# Designing a nanobody against the thioesterase PaaI

The target was hydroxyphenylacetyl-CoA thioesterase PaaI from Candidatus Verstraetearchaeota.

Target sequence: MFRDEPYNDMQELLSKDRIASVFGIRMLECSPGKCRMEMVVDERMLNAYGSCHGSAIFALADVAFAVSCNSSGVKSVALSMNINYRRPVRGGDRLVAEAKEESGGSTTALYRIRITNSEGKLVALADGLAYRIRG

Starting nanobody, numbered sequentially along the chain: QVQLVESGGGLVQAGGSLRLSCAASRSIAGVNYIGWYRQAPGKQRELVADITKDGRIYYADSVKGRFTIARDNAKNTAYLQMNSLKPEDTAVYYCNAYRQTGGSINLWGQGTQVTVSS

The two are predicted to dock like this:
């Protein structure tokens, strides 16, 4: 069933995100225009070379983006996302994504998503353009 | 169905201590995390502390050095010792148990109020 109402509780929004459930993505904290998310890389996320698949890293970035841009209570959707992968990740490693609004207006907002591993090293850097659906 | 029951909340003066308990009604095989979130009025829930099945522990920066999490696997219970409490720790504290894979399970307790007076 499609939903038109915005979410006010980001844990509720996240609980309805089936991709977040598949990847085991958890919210660590959230405030308007900012969130921190976590994913532990399991064996099913590994690519053929034994490192974390870029698609799993992107899923973490995309969910962090979705939570942060919806955290203000206005339904928001992605128009565009880009990601650059900077470091391979081993199975079992804990990834943290921090999504933060960099600039925004009434219609669109630009976010940066920074993903680090358990050693605090940069794994990926993404940006996302959100569209605010105001009615 | 598996239920999580929190206890140990209440009113305490700043600088005081409380110990929260979270008991599961039966074994939760395969959970990856058990721990605590908190929610202050008008804010989103934030992770306070958790412990993995292999014993790794996370603390939010705002509580490091003041809070200690432990789990008793035989009793399926997690504990949160909260020392040096501050008014900003005032919130509803929720127990959470989470399994990441295999059709993830995300269980929440009903919450217990912690109020720290200045």
């Amino acid at each position: 069933m499609f939903r038109d109402e915005p979410y006010n509780d980001m844990q509720e929004l996240l609980s309805k995100d089936r991709i977040a459930s598949v990847f085991g993505i958890r919210m660590l904290e959230c405030s308007p225009g900012k969130c921190r998310m976590e994913m532990v890389v399991d064996e099913r996320m590994l690519n053929a070379y034994g490192s974390c698949h870029g698609s799993a890293i992107f899923a973490l970035a995309d969910v962090a983006f979705a939570v942060s841009c919806n955290s203000s209570g206005v339904k928001s959707v992605a128009l565009s996302m880009n990601i650059n992968y900077r470091r391979p990740v081993r199975g079992g490693d804990r990834l943290v994504a921090e999504a933060k609004e960099e600039s925004g207006g009434s219609t669109t907002a630009l976010y940066r998503i920074r993903i680090t591993n358990s050693e605090g090293k940069l794994v990926a850097l993404a940006d996302g353009l959100a569209y605010r659906i105001r009615g | 169905q598996v239920q999580l029951v929190e206890s140990g909340g209440g009113l305490v003066q700043a600088g005081g201590s409380l110990r929260l308990s979270c008991a599961a009604s039966r074994s939760i095989a395969g959970v990856n995390y058990i721990g605590w979130y908190r929610q202050a009025p008008g804010k989103q829930r934030e992770l306070v502390a958790d412990i993995t099945k292999d014993g790794r522990i996370y603390y939010a920066d705002s509580v490091k050095g003041r809070f200690t999490i432990a789990r008793d696997n035989a009793k399926n219970t997690a504990y949160l010792q909260m020392n040096s409490l501050k008014p900003e720790d005032t919130a509803v504290y929720y127990c959470n148990a989470y399994r990441q894979t295999g059709g993830s399970i995300n269980l929440w307790g009903q919450g217990t109020q912690v109020t720290v007076s200045s």

All structures and binding changes described here came from a computational model judging predicted interfaces, and none were measured.

## CDR2 and the CDR3 loop

The first trial was Y58->T in the binder's CDR2, where the tyrosine rested against target R94. Checked in silico, it looked like a downgrade, so the starting design remained the baseline, the best design so far. The variant could not be placed reliably on the target. Threonine is short and probably could not reach R94.

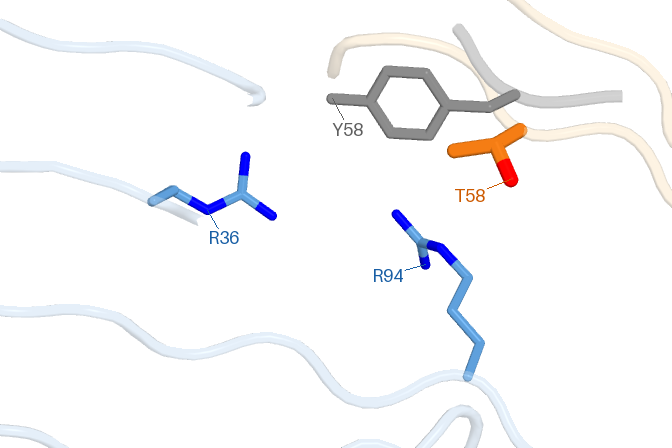
Y58->T near target R36 and R94, with the old side chain in gray, the new one in orange and target residues in blue. Each close-up shows one of several predicted models, with close polar atoms joined by dashes; a bond that most other predictions lack is treated as absent in the text.

Next came I57->P, at a neighboring CDR2 residue with no consistent target contact. The variant was predicted to bind more tightly and became the baseline. Proline made no consistent contact either, so the contacts did not explain the gain. Its ring restricts the backbone and may have steadied CDR2.

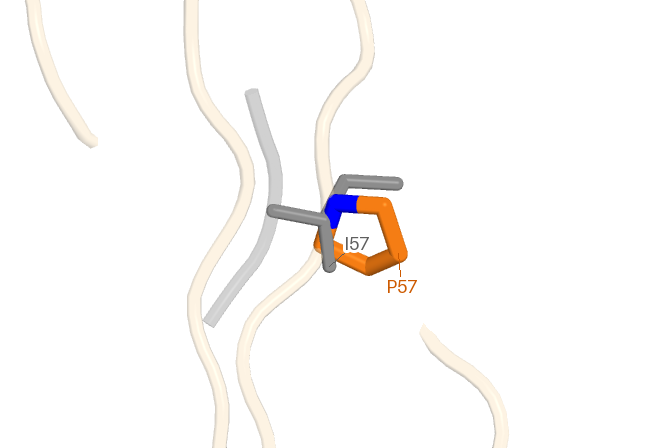
I57->P, with no target residue close enough to be drawn.

The following trial combined Y58->Q + T101->Y. In this baseline, Y58 only grazed target R36, and T101 in CDR3 brushed target D42 and R44. The pair was predicted to make the binder more potent, and both substitutions were carried forward. Q58 hydrogen-bonded to target E38 and R94, and Y101 lay against target R44. Elsewhere, binder Y98 lost a hydrogen bond to the target's G24 backbone, and binder Q100 left target V40. Glutamine can both donate and accept hydrogen bonds, which suits an acid beside a base, but this trial alone could not divide the credit.

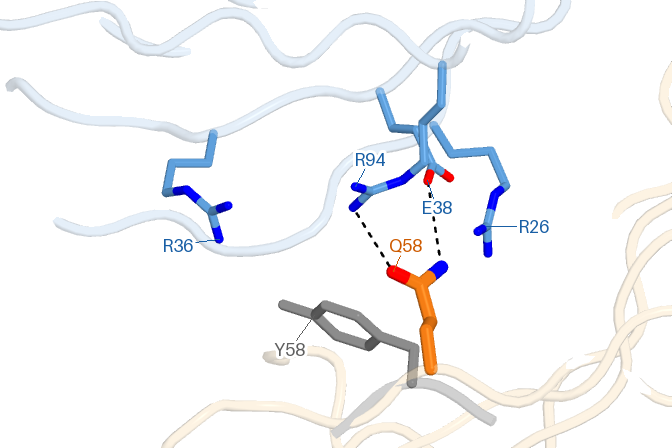
Y58->Q near target R26, R36, E38 and R94.

Y101->T then restored the threonine in place of the ring lying on target R44. By prediction, this variant merely matched the baseline, so Y101 stayed. T101 held no lasting contact, but binder Y98 regained its bond to target G24, and binder S104 formed a backbone-to-backbone hydrogen bond with target S21. Since the tyrosine was dispensable, Y58->Q probably supplied most of the preceding gain.

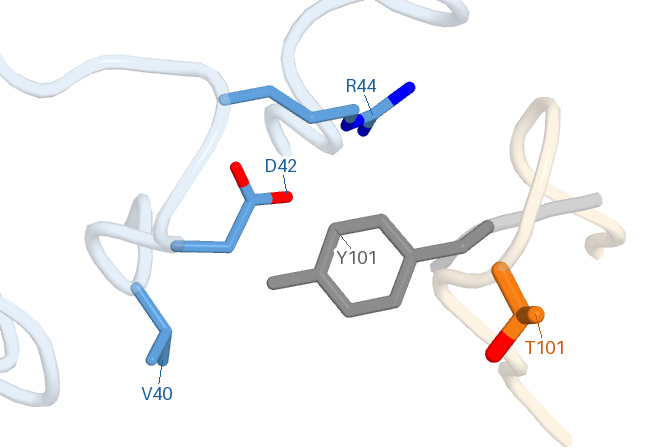
Y101->T near target V40, D42 and R44.

N106->E altered a CDR3 residue that only skimmed Q11 on a target helix. Its predicted effect on binding was negative, and it was dropped. E106 skimmed Q11 just as lightly, while other contacts disappeared: the salt bridge from binder R45 to target D9, the packing of Y101 on target R44, and a hydrogen bond from S104 to target S21. The added charge may have shifted CDR3 and its surroundings.

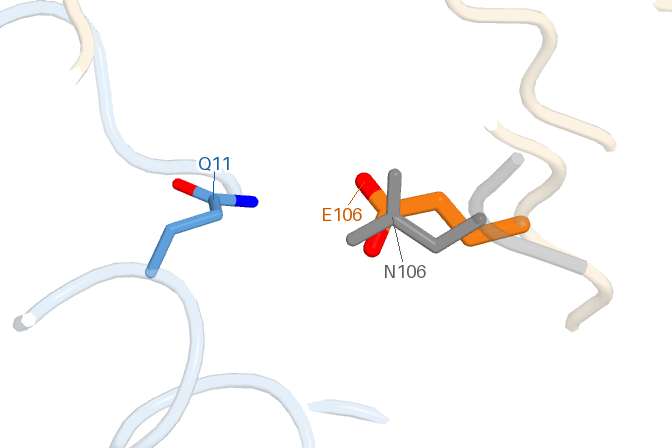
N106->E beside target Q11.

## Around target R26

D50->N changed the CDR2 aspartate that formed a salt bridge with R26, on a target strand. In silico it looked like a large downgrade and was rejected. No dependable binding arrangement emerged. Asparagine is nearly the same size as aspartate but neutral, which pointed to the negative charge as the important feature.

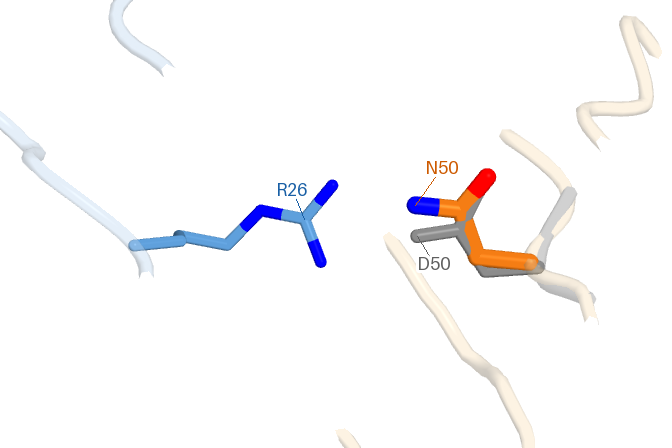
D50->N beside target R26, overlaid on the baseline pose.

Y33->R + D50->S replaced both that aspartate and the CDR1 tyrosine lying against target R26. The variant was predicted to bind far more loosely, and the baseline stood. The model could not settle on a complex. The pair removed an acid and introduced a positive charge beside the target's arginine; either could have done harm, and their shares were not separable.

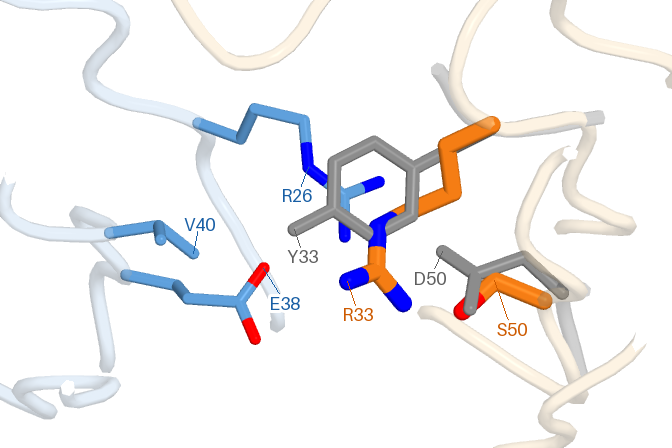
Y33->R + D50->S near target R26, E38 and V40, overlaid on the baseline pose.

D50->T exchanged the salt-bridging aspartate alone for a small hydroxyl side chain. The prediction was a much less potent binder, which was discarded. Its position on the target was again uncertain. A hydroxyl can accept a hydrogen bond from arginine, but apparently could not stand in for a charged partner.

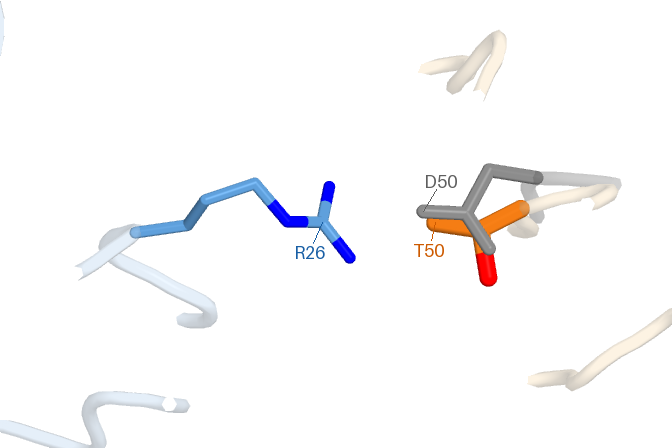
D50->T beside target R26, overlaid on the baseline pose.

Y98->S + Y101->R replaced CDR3 tyrosines, the first resting on target G24 and R26, the second on target R44. The baseline was predicted to remain the better binder by a wide margin. No convincing complex was found. Serine gave up the broad ring at position 98, while arginine could have repelled target R44. Position 101 had tolerated threonine, which made Y98->S a suspect without isolating it.

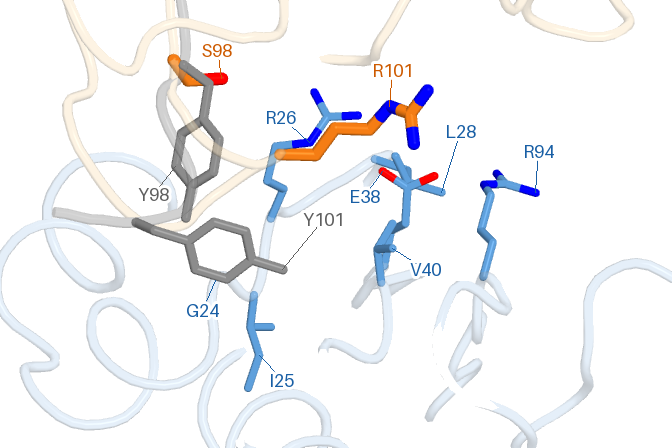
Y98->S + Y101->R near target G24, I25, R26 and V40, overlaid on the baseline pose.

D50->R reversed the charge of the binder's salt-bridge partner for target R26. The predicted effect was strongly negative, and D50 was retained. The variant had no trustworthy placement. Arginine facing arginine would probably add repulsion and crowding, although the neutral replacements suggested that losing the acid was damaging enough.

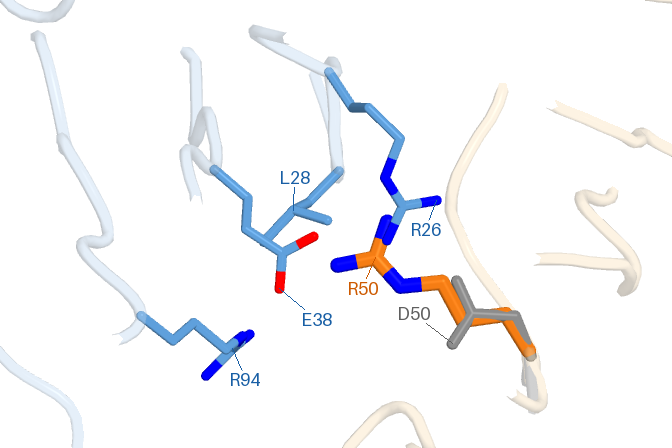
D50->R near target R26, L28, E38 and R94, overlaid on the baseline pose.

Y98->E put an acid where the tyrosine had covered target G24 and R26. Checked in silico, it was a major downgrade and was not kept. No reliable interface was obtained. Although glutamate could in principle pair with R26, this position seemed to need tyrosine's flat surface, which can lie over a glycine and along an arginine side chain.

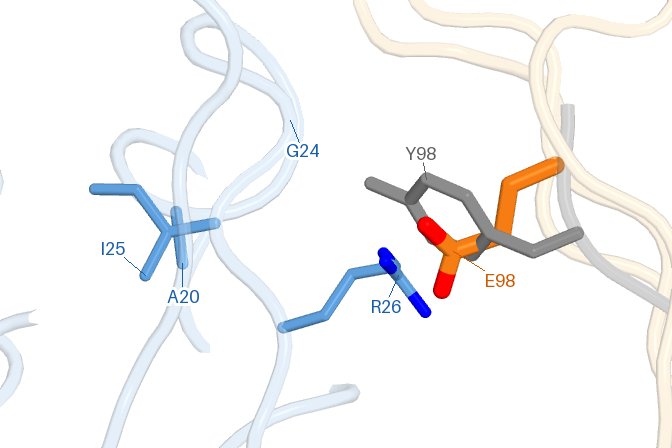
Y98->E near target A20, G24, I25 and R26.

## CDR3 near target G24 and V40

Q100->Y changed a CDR3 glutamine that sat against G24 in a target loop. The variant was predicted to bind more tightly and became the baseline. Y100 packed against target V40, and binder Y98 now hydrogen-bonded to the backbone of target G24 and I25. Meanwhile, Q58 lost its bond to target E38, and Y101 left target R44. The ring probably offered valine a better hydrophobic partner and helped seat Y98.

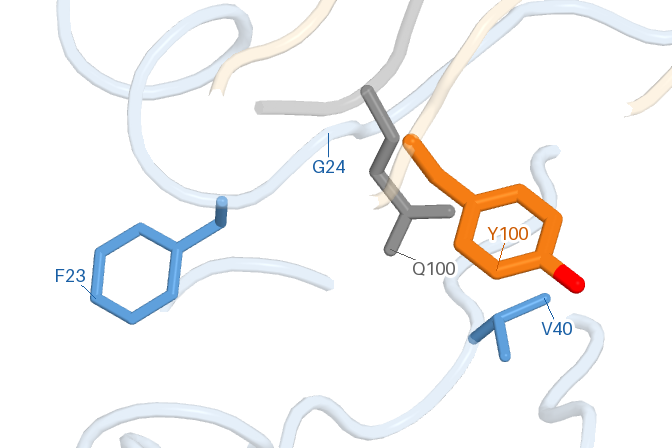
Q100->Y near target F23, G24 and V40.

N96->V + Y100->Q altered a CDR3 asparagine with no regular target contact and removed the ring from target V40. The pair was predicted to leave the binder far less potent and was rejected. V96 also stayed clear of the target, and Q100 only brushed target D42. Hydrogen bonds were lost from binder Y33 to target E38, from Y98 to the target's I25 backbone, and from S104 to target S21. Undoing Q100->Y plausibly explained part of the loss. Its size hinted that N96 supported the loop, but N96->V was not tested alone.

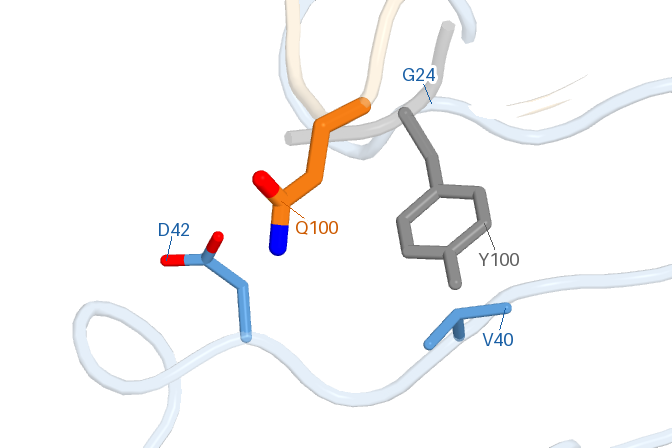
Y100->Q near target G24, V40 and D42.

## CDR1 and the flanks of CDR3

Y33->L replaced the CDR1 tyrosine that packed against target R26 and E38 and hydrogen-bonded to E38. The baseline was predicted to remain the better binder, so Y33 stayed. L33 made only glancing contact with R26. A new hydrogen bond from binder Y37 to target R26 and packing of Y101 on target V40 apparently did not compensate. Leucine lacks both the flat ring and the hydroxyl that suited this charged patch.

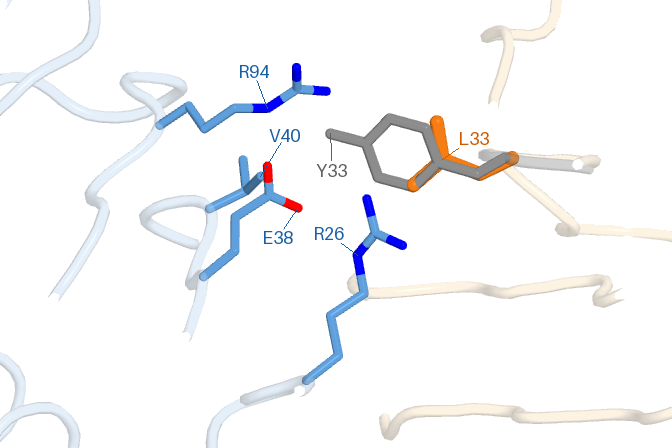
Y33->L near target R26, E38, V40 and R94.

Y33->D placed an acid at the same position, in place of the ring touching target R26 and E38. The predicted effect was negative, and the baseline was unchanged. D33 packed against R26 and formed salt bridges with target R26 and R94, and binder Q58 regained its bond to target E38. However, D33 also sat close to the negatively charged E38. That repulsion, together with the missing ring and hydroxyl, probably outweighed the new salt bridges.

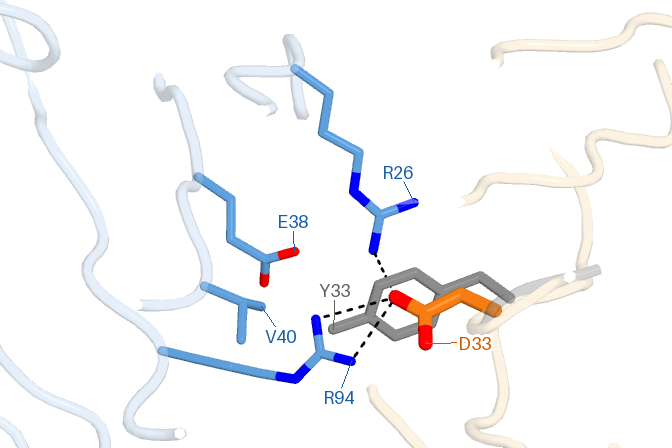
Y33->D near target R26, E38, V40 and R94.

S104->N changed a CDR3 serine that hydrogen-bonded to both the side chain and backbone of target S21. In silico it made little difference, and S104 was kept. N104 only grazed S21, suggesting that those hydrogen bonds contributed little overall, perhaps because water could replace them.

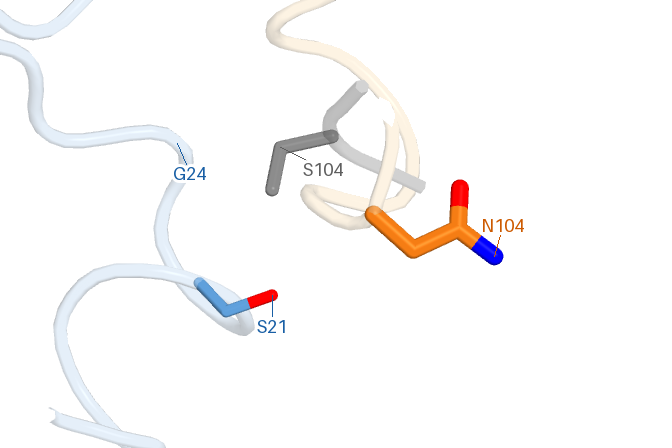
S104->N near target S21 and G24.

Y33->D + N96->K replaced the tyrosine on target R26 and E38 together with the asparagine that lacked a stable target contact. Binding was predicted to be far looser, and the pair was discarded. The model found no credible complex. Y33->D alone had caused a smaller loss and kept a defined interface, so N96->K appeared to add damage in this background, possibly by disturbing the base of CDR3.

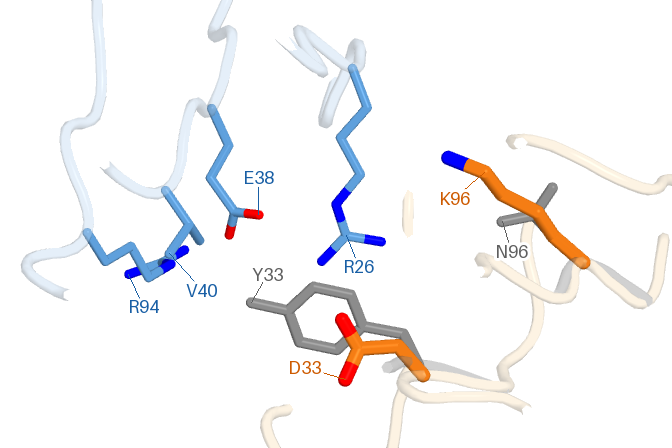
Y33->D + N96->K near target R26, E38, V40 and R94, overlaid on the baseline pose.

N106->R put a long, positive side chain where asparagine had lightly touched target Q11. The prediction was a less potent binder, so N106 stayed. R106 reached target L14 and hydrogen-bonded to the target's I25 backbone, so the contacts did not explain the loss. Since glutamate had also fared worse, this position may prefer a compact, neutral residue.

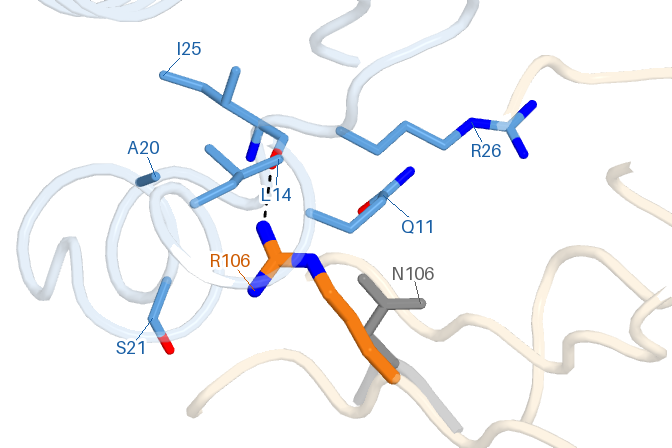
N106->R near target Q11, L14, S21, I25 and R26.

## What this target wants from a binder

The best design overall carried I57->P + Y58->Q + Q100->Y + T101->Y. It was predicted to bind far better than the starting nanobody, with moderate confidence in the modelled interface.

Final sequence: QVQLVESGGGLVQAGGSLRLSCAASRSIAGVNYIGWYRQAPGKQRELVADITKDGRPQYADSVKGRFTIARDNAKNTAYLQMNSLKPEDTAVYYCNAYRYYGGSINLWGQGTQVTVSS

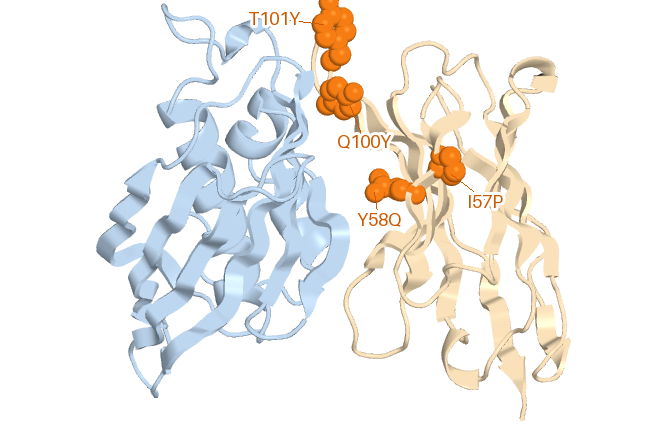
The whole final complex, with the target in pale blue, the binder in pale orange and side chains that differ from the start as orange spheres.

The predictions favored an interface built around target R26, with an acid at binder position 50 and tyrosines at 33 and 98. Y33 also hydrogen-bonded to target E38, and Y98 to the backbone of target G24 and I25. Around this core, they favored an aromatic ring at 100 against target V40, glutamine at 58 reaching target R94, and proline at 57. Binder positions 101 and 104 tolerated the single substitutions tried.

The binder's framework supplied the rest of the modelled interface, though it was never varied. Y37 bonded to the backbone of target M27, and L47 paired backbones with target L28. Q44 met target N8, M10 and C30, R45 and W108 rested on target Q11, and E46 lay against the like-charged target E29.

The predictions argued against neutralizing or reversing the binder's D50, trading Y33 or Y98 for smaller or acidic residues, shortening position 58 to threonine, and placing long, charged side chains at 106. More tentatively, they favored leaving N96 alone. At this site, extra salt bridges or hydrogen bonds did not by themselves mean better predicted binding.